Substitutions in a minibinder against a MarR family regulator

The target is a DNA-binding transcriptional regulator of the MarR family, from Sphingomonadales. The site is mostly helical, with adjoining loops, and mixes arginines with aromatic and small polar residues. All structures and binding outcomes here are model predictions, not experimental results.

Target sequence: MREEEVRRGIEFLFFAHASLWRAIDARLAEKELGRAHYRALYFIARQPGLTISDLLALLGITKQSLGRVVKELEAREYLTTRPGNRDRRAKELRLTDAGRAAEREIFAALRDTMSRAYTHAGQQAVTGFWQVSEALVPPRERRRIAGLGKDAG

The 73-residue starting binder, which is the first running best: GIEDIPLTASQLEKVMKEHFRLNNIKEDDKDYKKYMKLVKNATTKEETQKVYKDFLKDFGDPEMYFDVWKAQQ

Here is the predicted structure of the unmutated complex.
Amino acid sequence: MREEEVRRGIEFLFFAHASLWRAIDARLAEKELGRAHYRALYFIARQPGLTISDLLALLGITKQSLGRVVKELEAREYLTTRPGNRDRRAKELRLTDAGRAAEREIFAALRDTMSRAYTHAGQQAVTGFWQVSEALVPPRERRRIAGLGKDAG
Amino acid sequence: GIEDIPLTASQLEKVMKEHFRLNNIKEDDKDYKKYMKLVKNATTKEETQKVYKDFLKDFGDPEMYFDVWKAQQ
Repeated sequence: MREEEVRRGIEFLFFAHASLWRAIDARLAEKELGRAHYRALYFIARQPGLTISDLLALLGITKQSLGRVVKELEAREYLTTRPGNRDRRAKELRLTDAGRAAEREIFAALRDTMSRAYTHAGQQAVTGFWQVSEALVPPRERRRIAGLGKDAG
Repeated sequence: GIEDIPLTASQLEKVMKEHFRLNNIKEDDKDYKKYMKLVKNATTKEETQKVYKDFLKDFGDPEMYFDVWKAQQ
């Protein structure tokens, strides 16, 4: 494997990630939300019943930042909390109908951006992209990804 | 890690402002005011890096790797 091919791959990952996230900024601004708010909405939509600890692990942000995000999302009535069945102190998070609608509206920008890229690249390239991307993801995160969407109601 | 990347006061201010903007933290927010004052009052590299480490303690986010890279450009 030539060094230039390795460097190109790393550079594409860096710039593609940045470009993808920029796609939602206008919609976030319209809703007076930040990127961390959308990431929280995304994962709660994908796995209803996530706890605060689960979200911290997924987002990698500080507890202070996540506390601010959750408080602001609750104030907008985008999510609710309820005590967990096994540990009543471990509050579980669920989106409201308004929260699901907000998530879908913001997601549309990501969907459009990814769909254009997939259409441009073609199906073989998309399959290769998934294979390379999976190889970069540690086993723990692969299992976490596999669990997303299972109980999304 | 990212906390060890040396930033000038100007670069750190850019990183912090972009983070606040992207997360809808307004100029009237007490944390916004706090960190803008701290970075403006930092006169040495050591003081600037301390502000940066404190900022990461409060607001660290994996997405900030991009913000740091952008500020260095």

Each candidate is made from the running best and compared with it. Substitutions always refer to the binder.

1. Q: What happens with p.Ile25Gln and p.Phe66Lys? A: Predicted binding is much weaker. In the starting binder, loop residue Ile25 rests against target Arg68, and Phe66 in helix 4 lies against target Phe14. Both substitutions put polar groups at these nonpolar contacts, but the candidate cannot be placed reliably on the target, so its new contacts are unknown.

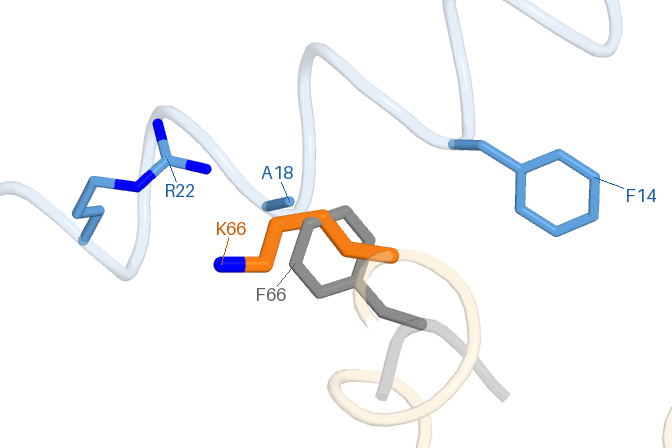
Close-up of p.Phe66Lys near target Phe14, Ala18 and Arg22, with the old side chain gray, the new one orange and target residues blue. The close-ups each come from a single predicted structure, whose polar contacts are dashed; some don't hold up in repeat predictions, and the text doesn't count them.

2. Q: How do p.Asn23Arg and p.Trp69Asp fare? A: The candidate ranks far lower. Asn23 in helix 1 hydrogen bonds to the backbone of target Ala36, while Trp69 in helix 4 covers target Phe14 and Phe15. The new binding position is uncertain. Arginine may be unwelcome near target Arg35, and aspartate is a poor partner for aromatic rings.

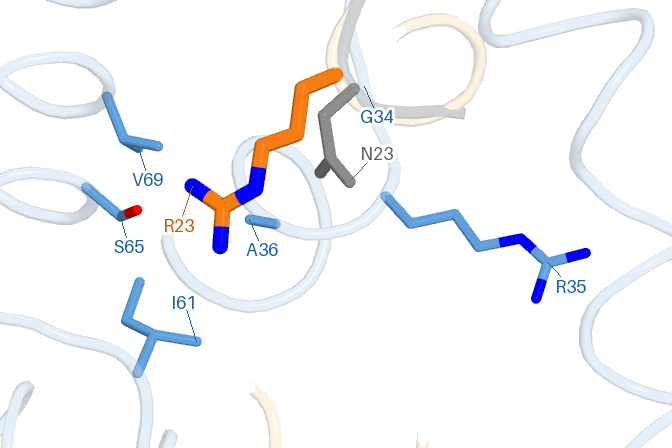
Close-up of p.Asn23Arg, laid onto the earlier design's pose, near target Gly34, Arg35 and Ala36.

3. Q: What follows from p.Leu22Val with p.Ile25Gly? A: Predicted binding is weaker. Leu22 in helix 1 lies against target Arg35, and their backbones share a hydrogen bond. Valine shortens that side chain, and glycine removes the one touching target Arg68. Lost nonpolar surface is a plausible cost, though no dependable arrangement of the complex emerges.

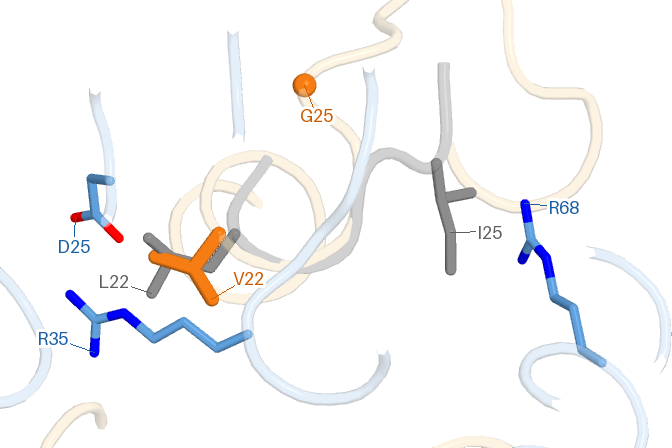
Close-up of p.Leu22Val and p.Ile25Gly with target Asp25, Arg35 and Arg68.

4. Q: What about p.Phe59Trp and p.Trp69Leu? A: This candidate ranks lower. Phe59 in helix 3 only grazes target Thr62, Gln64, Ser65 and Arg68. Tryptophan adds bulk there, while leucine offers target Phe14 and Phe15 less surface than Trp69 does. Either could matter, and the modelled complex is too uncertain to tell.

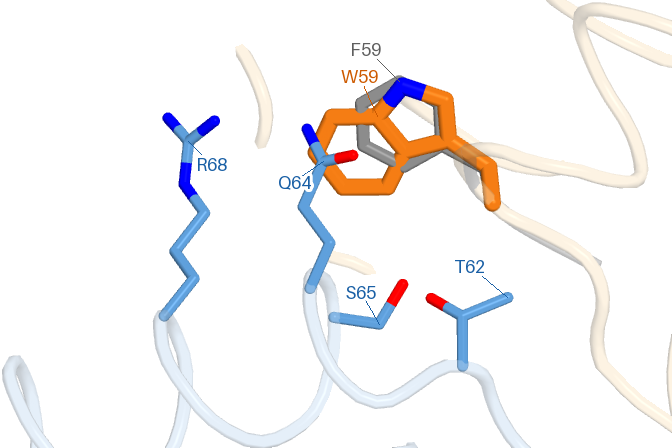
Close-up of p.Phe59Trp with target Thr62, Gln64, Ser65 and Arg68.

5. Q: What is the effect of p.Met16Gln, p.Asp54Leu, p.Glu63Asp and p.Asp67Leu? A: Predicted binding is stronger, and all four are carried into the new running best. In helix 4, Glu63 touches and hydrogen bonds to target His17; the shorter Asp63 instead forms salt bridges with target Arg35 and Arg39, while binder Asp61 loses its bridge to Arg39. An acid between these arginines is a plausible benefit. The other three positions have no lasting target contact before or after, but could act through the binder's fold.

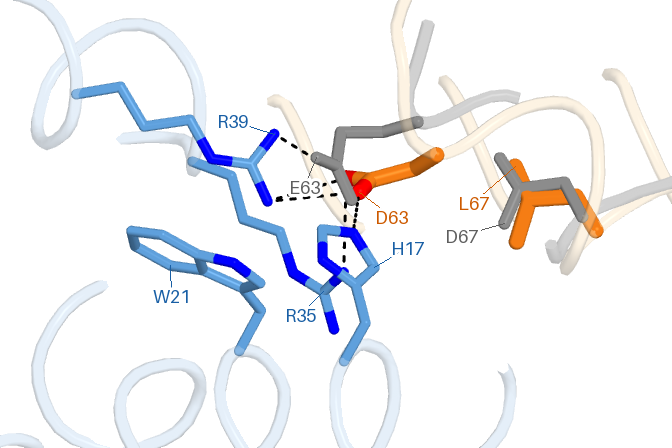
Close-up of p.Glu63Asp and p.Asp67Leu with target His17, Trp21, Arg35 and Arg39.

6. Q: Where do p.Asp58Ser and p.Asp61Glu place the binder? A: It ranks much lower. Asp58 in helix 3 meets target Gln64 and hydrogen bonds through its backbone to target Thr62 and Ser65; serine keeps only the Thr62 bond. In the next loop, Glu61 gives up Asp61's contact with target Ile61 and just brushes target Gly60. Binder Pro62 picks up Ile61, apparently without compensating.

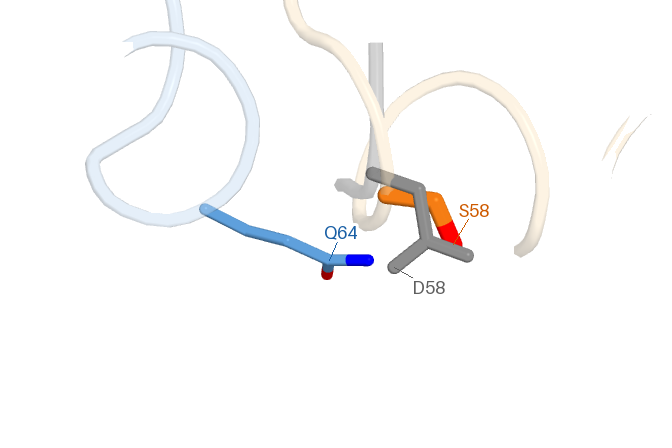
Close-up of p.Asp58Ser beside target Gln64.

7. Q: How does p.Leu22Pro combine with p.Phe59Trp? A: Predicted binding is far weaker. Proline lacks a backbone amide hydrogen and may distort helix 1 where Leu22 bonds to target Arg35. Tryptophan again enlarges a side chain that only skims the target. With no trustworthy placement of the candidate, both explanations remain conjecture.

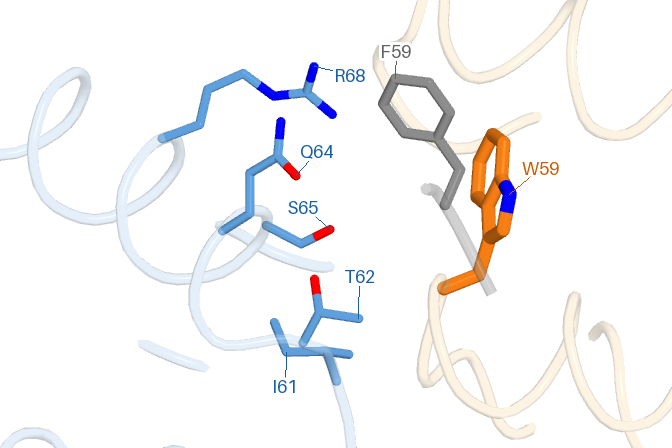
Close-up of p.Phe59Trp with target Ile61, Thr62, Gln64, Ser65 and Arg68.

8. Q: What do p.Leu22Lys and p.Asp58Val do? A: The result ranks far lower. Lys22 preserves leucine's backbone bond and contact with target Arg35, but brings a positive charge close to it. Val58 keeps the backbone bonds to target Thr62 and Ser65 while losing touch with target Gln64. Repulsion and lost contact may both contribute.

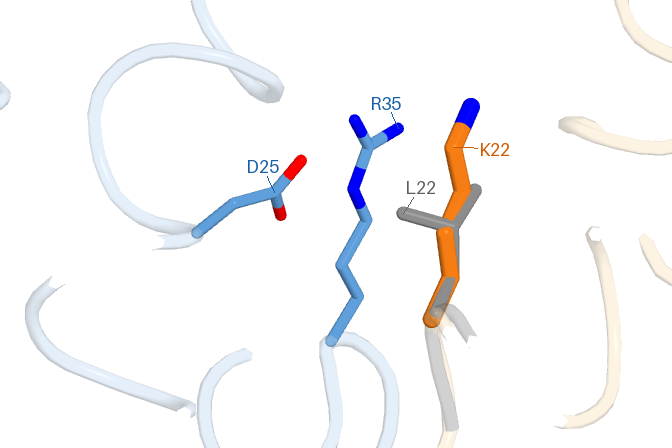
Close-up of p.Leu22Lys with target Asp25 and Arg35.

9. Q: And p.Asp29Ser together with p.Phe59Val? A: Predicted binding is weaker. Asp29, in a loop, forms a salt bridge with target Arg68 that uncharged serine cannot replace. Val59 still grazes target Thr62 and Ser65 but no longer reaches Gln64 or Arg68, and binder Pro62 leaves target Gly60. The missing charge pair is one likely cost.

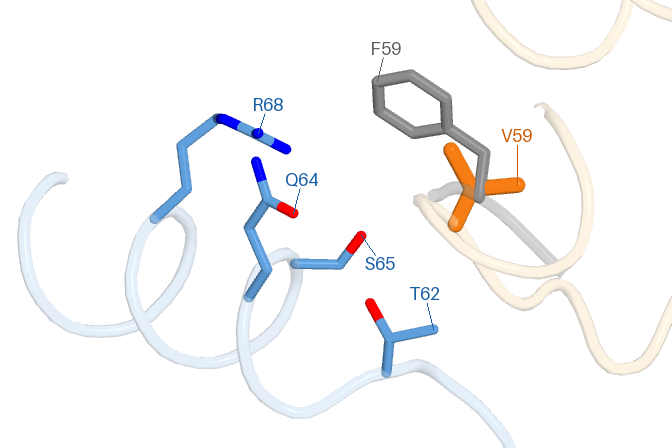
Close-up of p.Phe59Val with target Thr62, Gln64, Ser65 and Arg68.

10. Q: How does a candidate with p.Leu56Gln and p.Asp63Glu compare? A: It ranks much lower. Glu63 retains the salt bridges to target Arg35 and Arg39 and adds close contact with Arg39. Position 56 in helix 3 brushes target Thr62 with either residue. The contacts do not explain the drop; losing leucine might unsettle the binder's own fold.

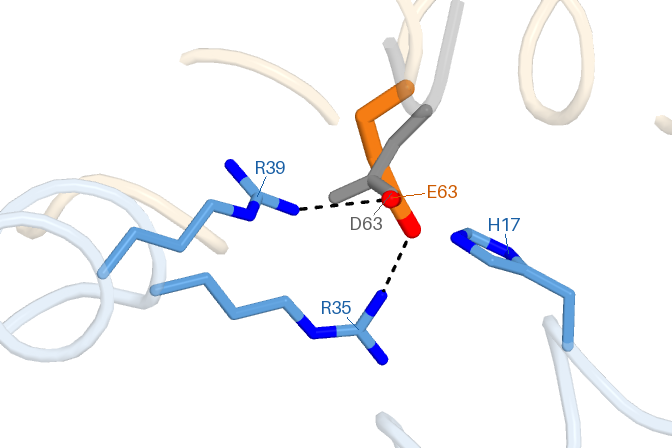
Close-up of p.Asp63Glu with target His17, Arg35 and Arg39.

11. Q: What comes of p.Asn23Ser, p.Asp29Glu, p.Phe59Leu and p.Gly60Asn? A: Predicted binding is weaker. Ser23 loses the hydrogen bond to target Ala36, Glu29 misses target Arg68, and Leu59 only skims the surface, although Asn60 gains a bond to the backbone of target Gly60. Binder Leu22 stops resting against target Arg35, and binder Asn24 trades target Glu32 for a backbone bond to Leu33. Binder Ile25 and Lys26 newly reach target Val69 and Glu72, respectively. The loop seems to shift, with gains that fail to offset the losses.

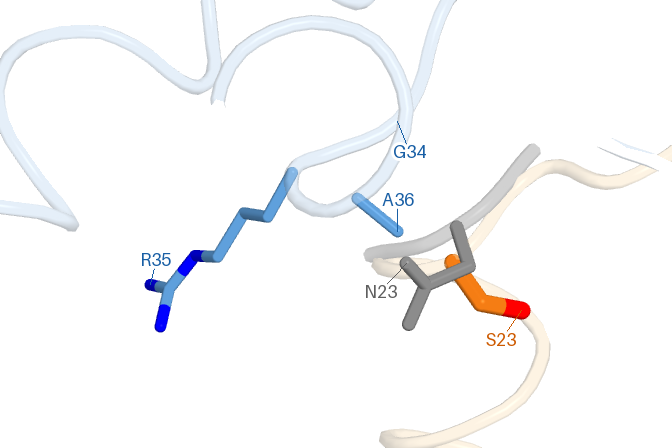
Close-up of p.Asn23Ser with target Gly34, Arg35 and Ala36.

12. Q: What results from p.Ser10Glu, p.Leu22Glu, p.Tyr65Gly and p.Phe66Leu? A: The ranking is essentially unchanged, so the running best stays. Glu22 keeps leucine's contacts and adds a salt bridge to target Arg35, but binder Asp63 loses its own. Leu66 holds target Phe14 and Ala18 while releasing Phe15, Gly65 drops a faint contact with Phe14, and position 10 stays off the interface. Binder Arg21 pairs with target Asp25 yet nears target Arg35, and binder Lys70 approaches target Arg22. Attractions and repulsions may roughly cancel.

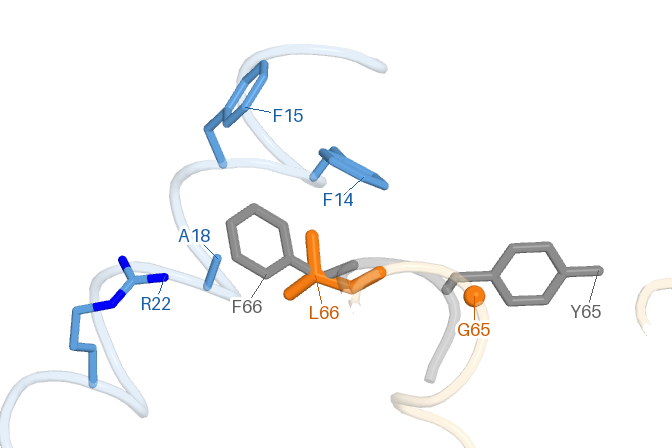
Close-up of p.Phe66Leu and p.Tyr65Gly with target Phe14, Phe15, Ala18 and Arg22.

13. Q: How do p.Asn23Ser, p.Asp58Glu, p.Asp61Asn and p.Tyr65Phe perform? A: Predicted binding is about the same, and none is kept. Glu58 preserves aspartate's contacts with target Thr62, Gln64 and Ser65, and Phe65 sits more closely against target Phe14 than tyrosine does. Asn61 loosens from target Ile61, while Ser23 gives up the bond to target Ala36, suggesting that this bond is dispensable.

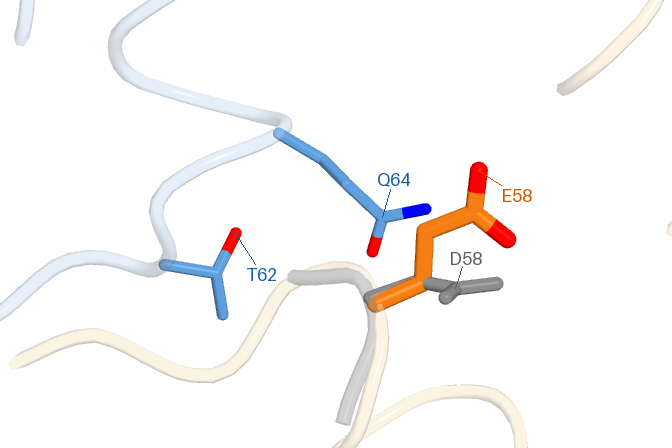
Close-up of p.Asp58Glu with target Thr62 and Gln64.

14. Q: What happens when p.Leu22Glu accompanies p.Pro62Ile? A: The candidate ranks lower. Glu22 again adds a salt bridge to target Arg35. In the loop before helix 4, Pro62 rests against target Gly60, whereas Ile62 meets target His17 and Arg39. Since Glu22 also appears in an evenly ranked candidate, losing proline's rigidity is a reasonable suspect, though it is not tested alone.

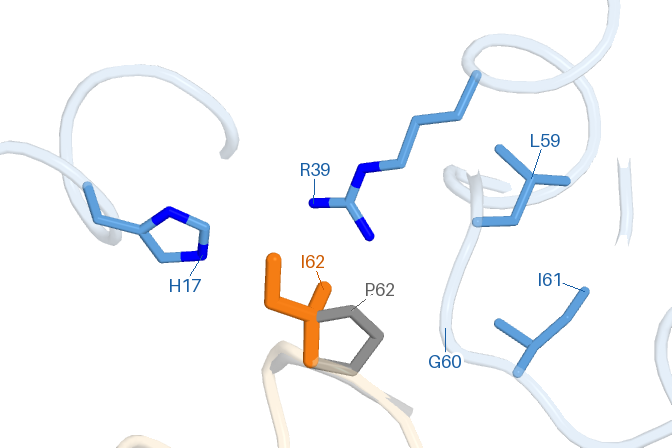
Close-up of p.Pro62Ile with target His17, Arg39, Leu59, Gly60 and Ile61.

15. Q: What is the outcome of p.Asn23Tyr and p.Asp29Ser? A: Predicted binding is much weaker. Tyr23 lies against target Ala36 instead of hydrogen bonding to it, and Ser29 again forfeits the salt bridge to target Arg68. This drop exceeds that of the earlier Ser29 candidate, hinting that a bulky ring suits position 23 poorly.

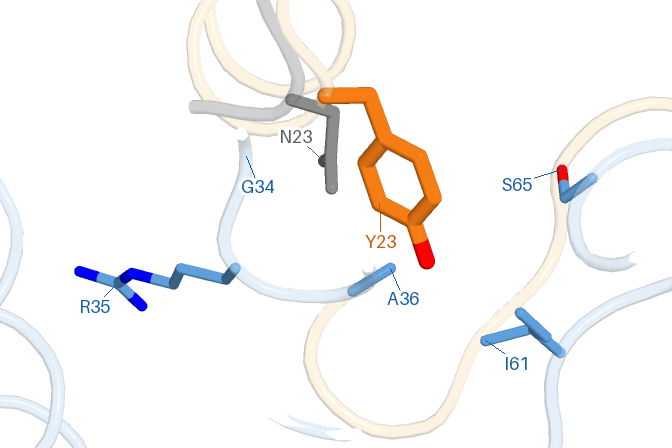
Close-up of p.Asn23Tyr with target Gly34, Arg35, Ala36, Ile61 and Ser65.

16. Q: How about p.Tyr65Pro and p.Phe66Asn? A: This candidate ranks higher and becomes the running best, with both substitutions. Asn66 releases target Phe15 but keeps Phe14 and Ala18, adding a hydrogen bond to Phe14's backbone. Pro65, like tyrosine, only grazes Phe14, and may steady the first turns of helix 4. Binder Asp63 settles against target Arg35, while binder Ile25 and Pro62 lose target Arg68 and Gly60, respectively. Neither substitution can be credited alone.

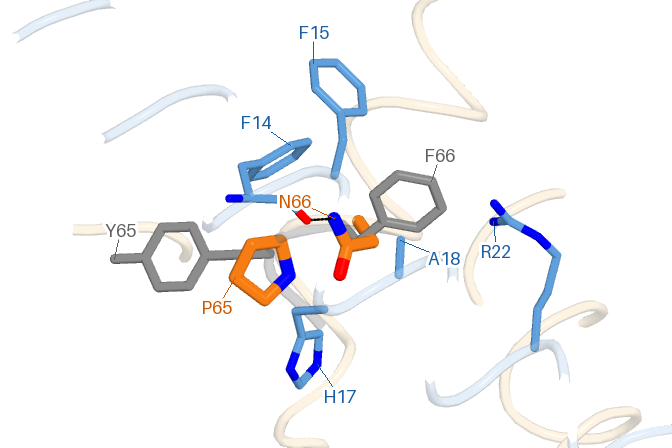
Close-up of p.Phe66Asn and p.Tyr65Pro with target Phe14, Phe15, His17, Ala18 and Arg22.

17. Q: What do p.Asp29Glu, p.Phe59Ile, p.Pro65Met and p.Asn66Trp bring? A: Predicted binding is far weaker. Trp66 regains target Phe15 but loses the hydrogen bond to Phe14, which Met65, like proline, merely brushes. Phe59's backbone now bonds to target Thr62 and Ser65, and Ile59 keeps only the latter bond. Glu29 still bridges to target Arg68, but binder Asp31 no longer does, and binder Asp63 fits less closely against target Arg35. Extra aromatic surface apparently cannot make up for these losses.

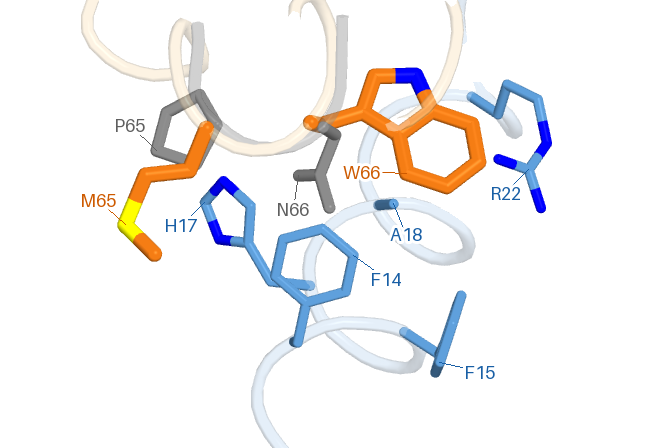
Close-up of p.Asn66Trp and p.Pro65Met with target Phe14, Phe15, His17, Ala18 and Arg22.

18. Q: What is the effect of p.Pro6Gln and p.Asn23Ala? A: The candidate ranks higher, and both substitutions join the running best. Loop position 6 stays clear of the target. Ala23 gives up the bond to target Ala36 and lightly touches target Gly34 and His37. Binder Ile25 and Pro62 recover target Arg68 and Gly60, while binder Asn66 loses its bond to target Phe14. Small, helix-favoring alanine may let the neighboring loop settle, though its share is not isolated.

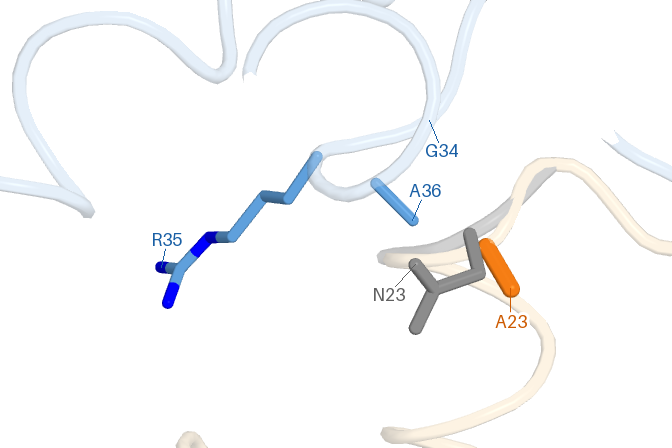
Close-up of p.Asn23Ala with target Gly34, Arg35 and Ala36.

Candidate 18 is the best overall. It ranks far higher than the starting binder, and its interface is predicted with confidence.

Final sequence: GIEDIQLTASQLEKVQKEHFRLANIKEDDKDYKKYMKLVKNATTKEETQKVYKLFLKDFGDPDMPNLVWKAQQ

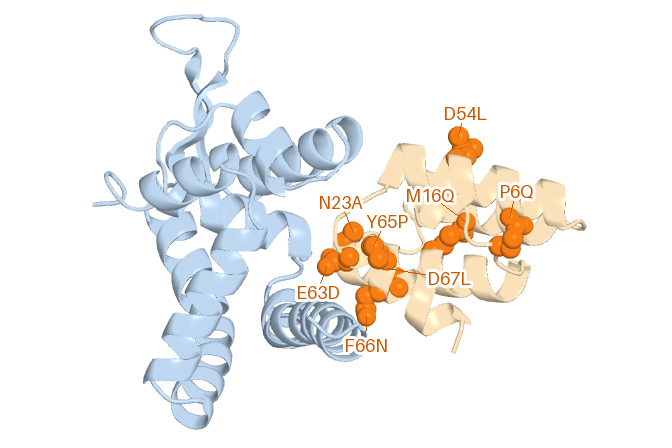
The whole final complex, with the target pale blue, the binder pale orange and side chains that differ from the start as orange spheres.

The predictions favor a binder that answers this target's arginines with acids: Asp63 for target Arg35 and Arg39, and Asp29 and Asp31 for target Arg68. Binder Leu22 and Ile25 add nonpolar contact with Arg35 and Arg68, respectively, and Trp69 covers target Phe14 and Phe15. Binder Asn24 holds the target's Glu32 and Leu33 loop, while Asp58 and Pro62 meet target Thr62 and Gly60. An acid appears to suit position 58, as does a small residue at 23, and Pro65 with a compact Asn66 is favored over the original aromatic pair.

Because substitutions always come in groups, the cautions are inferences too. The predictions argue against positive charge at binder positions 22, 23 and 66, bulk at 23, and replacing Ile25, Asp29, Phe59 or Trp69, since every candidate that does so ranks lower. An added salt bridge or a larger side chain is no guarantee of stronger predicted binding when established contacts slip elsewhere.